Student: What surface does the binder cover on this target, a P-II family nitrogen regulator from Chloroflexia?

The target sequence is: MFHMVFLVLAESEQLNAVVEAWQAEGVHDITVLQSKSLMPLRDRCRRDDLPLFPSLADIFENDEFDHFTLFTVVADAQIDQLIAAAERQIGDLNEPGNGALFALPVSRMKGVLRKH

The starting minibinder is: SDLEDLYEILWNRFLANVMRQVAPKVVEVFRRMAQNVLDESGDPGDPEAIAEAADLVQSGREVAQSALDLADAFDRMAEAVRRRLERRHH

Predicted complex (target, then binder):
């Protein structure tokens, strides 16, 4: 059974350390997506239901927030290894603001584990 | 607190947006894997390679759909928290 594991990084500076940690666990086909997202806080700060939030307001000063998402396909037995490796670099994923990890099942999978 | 609820709303909306951006990339990754299977066979008519490539493409669509479903779940969570916040102020 295989899963695609996604890791959304809270800090762009963490990218290289996490990629290296996952490679050290034997994962070599890692896709990195850099995406841009406007945090809705700027639009909501124009409404009375969102208080001013200075740390987030600094993030929105340039209208875009860049972030990295890593994803790779692994066997189920490797998921805990990837979680532990990521947490050694970025901290407890259960703490707010340290990023987010998801594992989505792949129902049909052959030829994924290519040897090097 | 109100601040914690606002942060939770924003965090879930952010994750929903990320997963929606990820979904087409998932499809692209699986299509590349399928193409590699066909390229490695050396015979474009090899029925085993074609079947394996088709399975990879279908798997990519399914994972991408799961990512989109997860994005919808994040949006539902954000909306639930928003309604909780509004109830506290009535």
């Amino acid at each position: 059974m295989f899963h695609m594991v996604f890791l959304v990084l809270a800090e762009s500076e963490q990218l290289n350390a996490v990629v290296e940690a996952w490679q050290a666990e034997g994962v070599h086909d890692i896709t990195v997506l850099q995406s841009k997202s406007l945090m809705p806080l700027r639009d909501r700060c124009r409404r009375d239901d969102l208080p001013l939030f200075p740390s987030l307001a600094d993030i929105f000063e340039n209208d875009e927030f860049d972030h990295f998402t890593l994803f790779t396909v692994v066997a189920d037995a490797q998921i805990d290894q990837l979680i532990a490796a990521a947490e050694r670099q970025i901290g407890d994923l259960n703490e707010p603001g340290n990023g987010a990890l998801f594992a989505l099942p792949v129902s049909r999978m052959k030829g994924v584990l290519r040897k090097h | 607190s109100d601040l914690e609820d606002l942060y939770e709303i924003l965090w879930n909306r952010f994750l929903a947006n990320v997963m929606r951006q990820v979904a087409p990339k998932v499809v692209e990754v699986f299509r590349r894997m399928a193409q590699n299977v066909l390229d490695e066979s050396g015979d474009p008519g090899d029925p085993e390679a074609i079947a394996e490539a088709a399975d990879l493409v279908q798997s990519g669509r399914e994972v991408a759909q799961s990512a989109l479903d997860l994005a919808d779940a994040f949006d539902r969570m954000a909306e639930a928290v928003r309604r909780r916040l509004e109830r506290r102020h009535h």

Tutor: Its two helices cover a largely hydrophobic face of the target's strands, along with neighbouring loops and a helical stretch. All structures and binding effects here are computed, not measured.

Student: Rank S59Q against the starting design: which binds more strongly?

Tutor: The starting design, by prediction, so it remains the current lead. Ser59, in the binder's second helix, hydrogen-bonds to the backbone of target Arg108. Glutamine keeps that bond and adds packing against target Val106 and Arg108, so these contacts don't explain the decline.

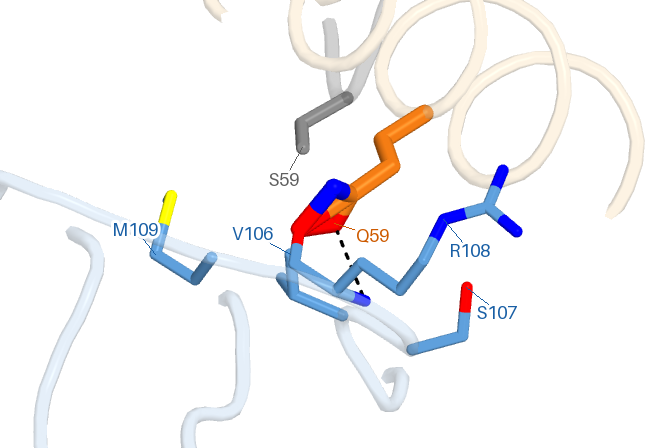
S59Q is shown with the old side chain gray, the new one orange, and target Val106, Ser107, Arg108 and Met109 blue. Each close-up shows one of several predicted models, with close polar atoms joined by dashes; the text counts only contacts that most of the models share.

Student: Rate K25I as positive, negative or null for affinity.

Tutor: Null, the prediction suggests, so lysine stays. In the binder's first helix, Lys25 rests against target Leu33, whereas isoleucine meets target Phe71. One nonpolar contact seems to substitute for another.

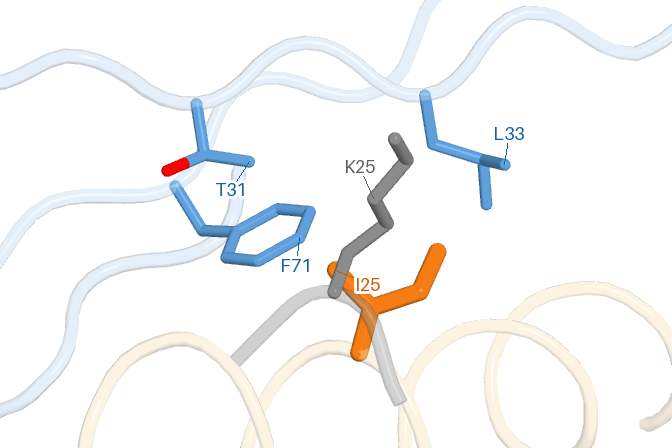
K25I is shown with target Thr31, Leu33 and Phe71.

Student: Tell me whether N36Y leaves binding better or worse.

Tutor: Neither; predicted binding is about equal, and the change is dropped. Binder Asn36, in the first helix, has no steady partner, and tyrosine only grazes target Val112, probably burying too little of its ring to matter.

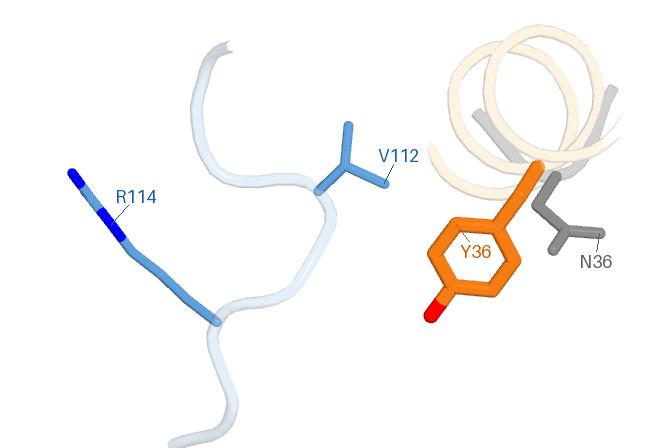
N36Y is shown with target Val112 and Arg114.

Student: Would L10I, E52L and S66V make the binder better?

Tutor: Probably not; the modelled variant looks worse and is set aside. Binder position 10 trades target Leu41 and Leu56 for Met39, Ile59 and Phe60. On the second helix, Val66 gains firmer contact with target Leu104, while Leu52 removes a negative charge near target Lys110. That could be costly, but this step doesn't separate the changes.

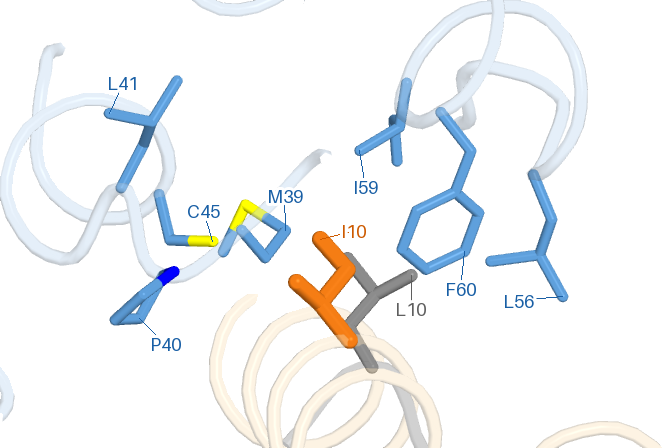
L10I is shown with target Met39, Leu41, Leu56, Ile59 and Phe60.

Student: Rank F14Y, V22T and A67F together against the current lead.

Tutor: The current lead is predicted to bind more strongly, and it stays. Binder position 14 leaves target Val8, Phe65 and His67 for Leu41. Binder Val22 sits against target Phe6, Leu33 and Thr69, but the more polar threonine only brushes the last two. Binder Phe67 reaches target Phe6 and Leu104. The whole binder also shifts, making blame hard to assign.

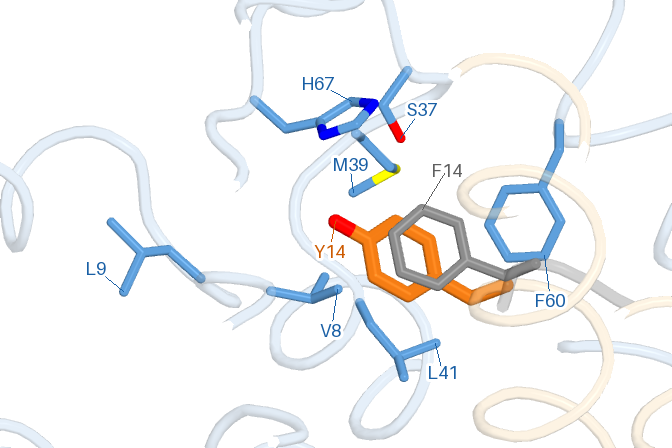
F14Y is shown with target Val8, Leu41 and His67.

Student: Is F14H positive, negative or null for affinity?

Tutor: Positive, by prediction, and it becomes the current lead. Histidine gives up phenylalanine's contacts with target Val8 and Phe65, keeps His67, meets Met39 and hydrogen-bonds to Ser37. A compact ring with polar nitrogens plausibly suits this junction of strand and loop better than the larger phenylalanine or tyrosine.

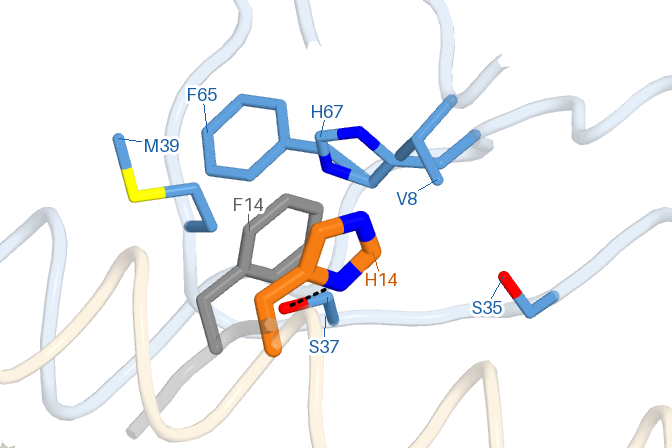
F14H is shown with target Val8, Ser37, Met39, Phe65 and His67.

Student: Would V22A with E52D improve the binder?

Tutor: Probably, yes; predicted binding improves, and both carry forward. Binder Glu52 only skims target Lys110, whereas the shorter aspartate forms a salt bridge with it. Binder Asp55 also gains a salt bridge to target Arg108. Ala22 surrenders most of valine's packing against target Phe6, Leu33 and Phe71. The charge pairs may supply the gain, or alanine may let the helix settle; neither change is isolated.

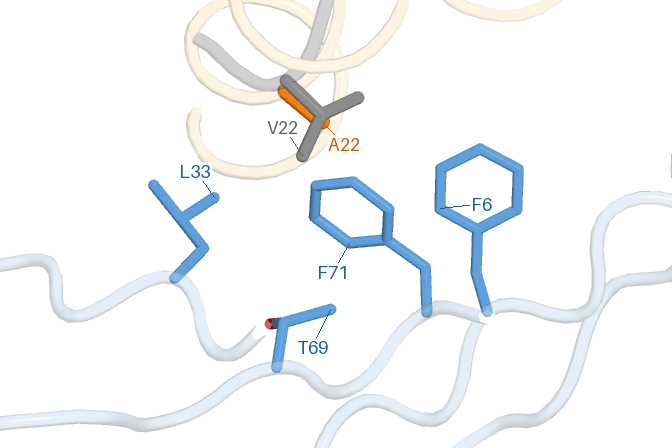
V22A is shown with target Phe6, Leu33, Thr69 and Phe71.

Student: Do L6W, L10I and A22I leave binding better or worse?

Tutor: Far worse in the prediction, so none is kept. Binder Trp6 adds target Pro54 to the existing Leu56 contact, and binder Ile22 presses against target Phe6, Leu33 and Thr69. Position 10 loosens its hold on target Met39. Isoleucine branches close to the backbone and may fit these helical sites poorly, despite the added packing.

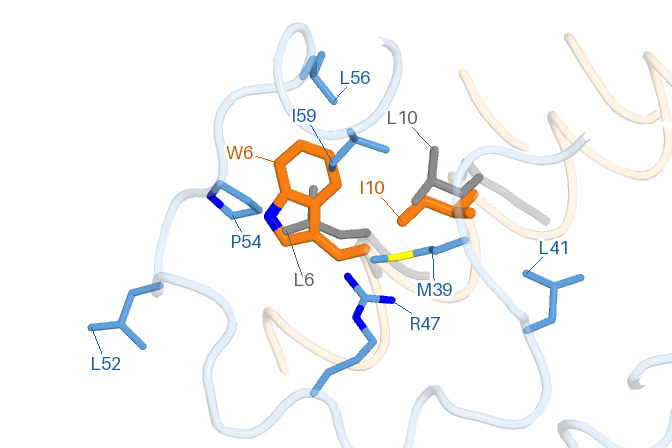
L10I and L6W are shown with target Met39, Leu41, Pro54, Leu56 and Ile59.

Student: Which binds more strongly, the current lead or a variant with S59N, L70F and F74Y?

Tutor: The current lead, by a large predicted margin, so it stands. Binder Asn59 retains serine's hydrogen bonds to target Ser107 and Arg108 and adds packing. Binder position 70 moves from target Phe102 to Leu104, while Tyr74 stays against Phe102. A hydroxyl may be unwelcome on that hydrophobic patch, but the contacts don't account for so large a loss.

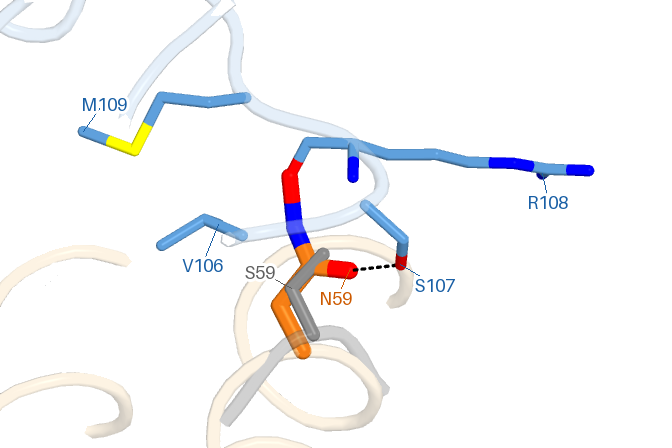
S59N is shown with target Val106, Ser107, Arg108 and Met109.

Student: Rate W11N, M19F and A73R for affinity.

Tutor: Most likely positive, as modelled, and all three join the current lead. Binder Phe19 touches target Phe6 and Phe102 as methionine does, but offers them a rigid aromatic ring. Binder Asn11 loses most of tryptophan's contact with target Met39 and Gly99, and position 73 has no steady partner either way. Aromatic packing is a plausible cause, though the credit belongs to the set.

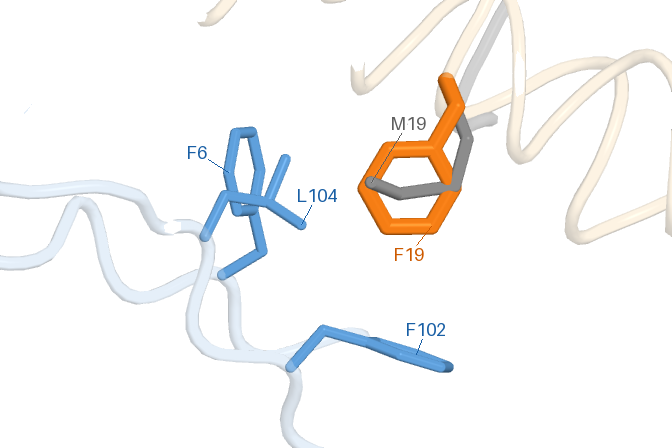
M19F is shown with target Phe6, Phe102 and Leu104.

Student: Tell me whether L15K, F19W and D55M leave binding better or worse.

Tutor: Far worse, by prediction, and they are discarded. The variant can't be placed reliably on the target, so only the old contacts guide us. Binder Leu15 and Phe19 cover target Val8, Phe6 and Phe102, where lysine would bring a charge and tryptophan extra bulk. Methionine cannot keep binder Asp55's salt bridge to target Arg108. Any of these could contribute.

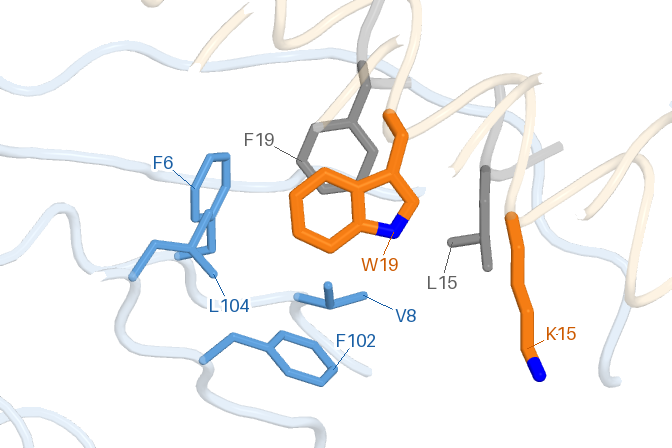
F19W and L15K are shown with target Phe6, Val8, Phe102 and Leu104.

Student: Would E4W, A22I and L56Y make the binder better?

Tutor: Probably not; computed binding is worse, and the current lead holds. Binder Trp4 finds target Pro96, and Ile22 meets target Phe6 and Thr69. Binder Tyr56 keeps leucine's contacts with target Met109 and Val112 and hydrogen-bonds to the Lys110 backbone. However, binder Leu6, Leu10 and His14 lose contacts, so the added bulk may disturb how the first helix sits.

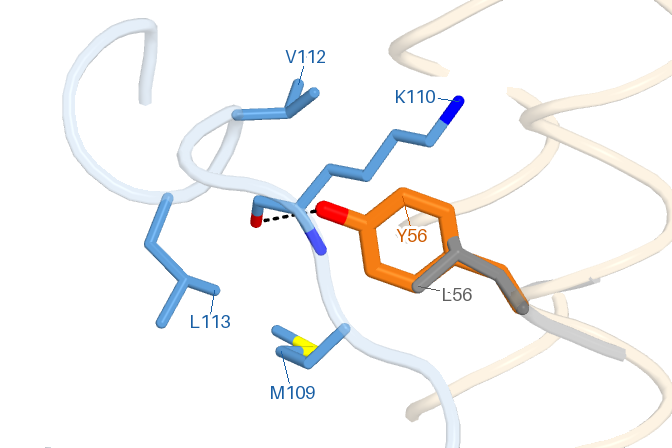
L56Y is shown, with the old binder laid onto the new pose, beside target Met109, Lys110 and Val112.

Student: Rank L6Y with A67G against the current lead.

Tutor: They look equivalent in the prediction, so neither change is adopted. Binder position 6 keeps target Leu56 but loses Ile59. Position 67 hardly reaches target Leu104 as either alanine or glycine, so there is probably little contact to lose.

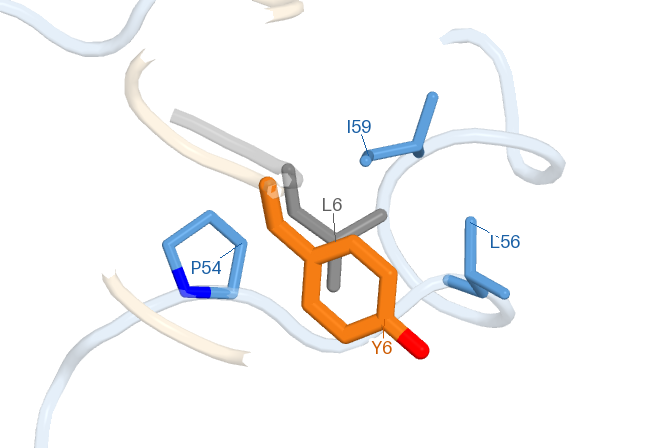
L6Y is shown with target Pro54, Leu56 and Ile59.

Student: How does K25Y rate: positive, negative or null?

Tutor: Null is the expected effect, and lysine stays again. Tyrosine keeps the contact that lysine now makes with target Phe71 and adds Leu33, while binder Val18 and Val29 lose contacts. As with isoleucine, a more hydrophobic side chain here seems to bring no net benefit.

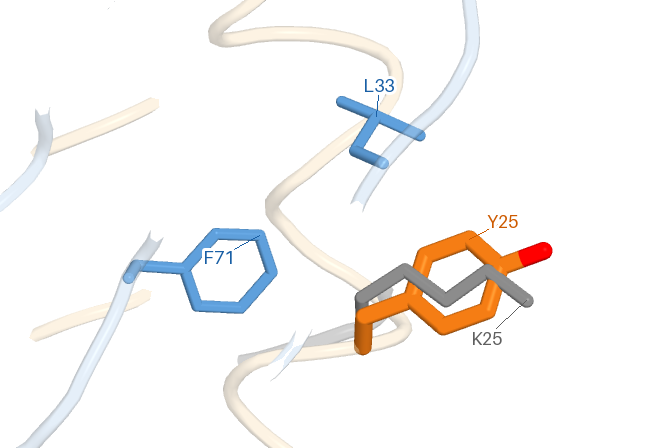
K25Y is shown with target Leu33 and Phe71.

Student: Is binding better or worse with V26A, E48Y and L70F?

Tutor: Far worse, as computed, so they are dropped. Binder Val26 nestles among target Met4, Phe6 and Phe71, but alanine reaches only Met4, possibly leaving a cavity. Binder Tyr48 has no steady partner, and Phe70 leans on target Leu104. Binder His14 also loses its hydrogen bond to target Ser37, so the cause may be spread out.

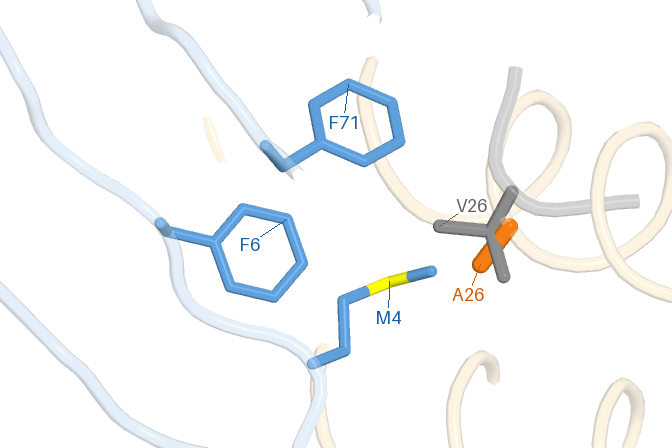
V26A is shown with target Met4, Phe6 and Phe71.

Student: Would F19M, V29L and D52W improve things?

Tutor: Probably not; the prediction is far worse, and the current lead remains. Binder position 19 loses target Phe102, and position 29 moves from target Met4 and Thr31 to Phe71. Binder Asp52 now lies against target Lys110 and forms a salt bridge with Arg114; tryptophan loses that bridge and only grazes Lys110. Both aromatic packing and charge pairing appear to suffer.

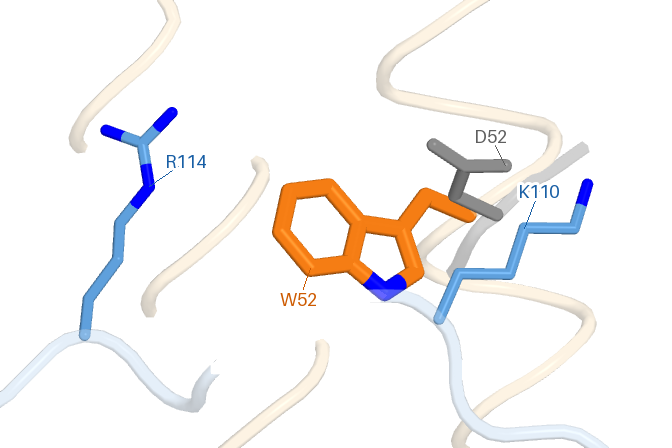
D52W is shown with target Lys110 and Arg114.

Student: Which binds more strongly, Y7L with A22P or the current lead?

Tutor: The current lead, by a wide computed margin, so neither is kept. Binder position 7 exchanges target Met39 and Phe53 for Arg42. Pro22 makes fuller contact than alanine with target Phe6, Leu33 and Phe71, but proline lacks the backbone hydrogen that a helix needs for bonding and may distort the first helix.

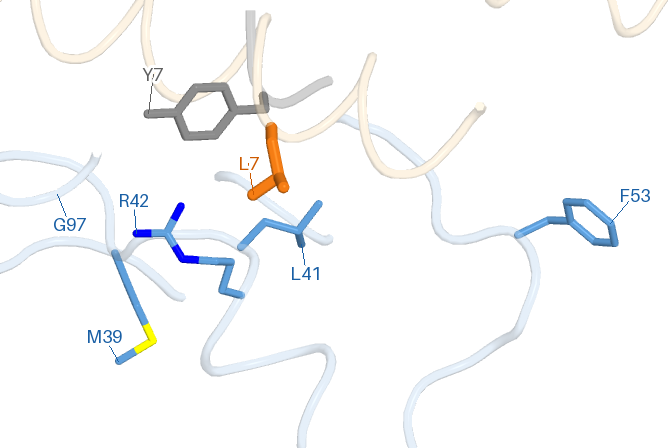
Y7L is shown with target Met39, Arg42 and Phe53.

Student: Which design is best overall?

Tutor: The one from step ten, carrying W11N, F14H, M19F, V22A, E52D and A73R. It is predicted to bind far better than the start, with a confidently modelled interface.

Its sequence is: SDLEDLYEILNNRHLANVFRQAAPKVVEVFRRMAQNVLDESGDPGDPEAIADAADLVQSGREVAQSALDLADRFDRMAEAVRRRLERRHH

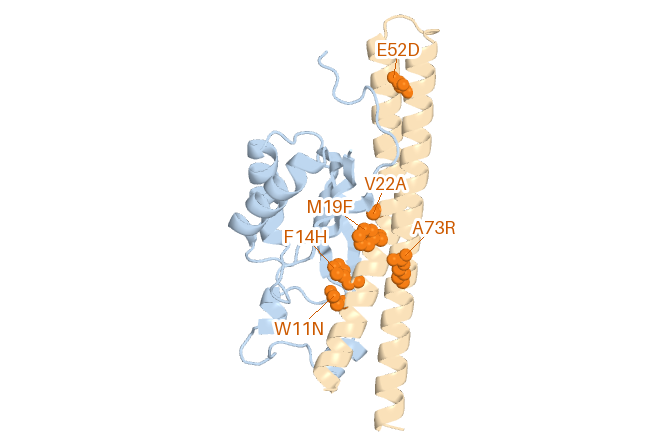
The final complex shows the target pale blue, the binder pale orange, and the side chains that differ from the start as orange spheres.

Student: So what does this target want from a binder?

Tutor: The predictions favor a hydrophobic core with polar partners around it. Binder Leu15, Val18, Phe19, Val26, Phe30, Val63 and Phe74 cover the strand face around target Met4, Phe6, Val8 and Phe102. Beside that core, binder His14 hydrogen-bonds to target Ser37, the only gain traced to a single change. Along the target's C-terminal loop, they favor acidic binder residues at 52 and 55, facing target Arg108, Lys110 and Arg114, and a small serine at 59. Alanine is preferred at binder position 22, while position 25 tolerates quite different side chains.

They disfavor glutamine at binder position 59. On the weaker evidence of combined changes, they also disfavor charge at 15, replacing Phe19, isoleucine at 10, isoleucine or proline at 22, shrinking Val26, phenylalanine at 70, and removing either acid.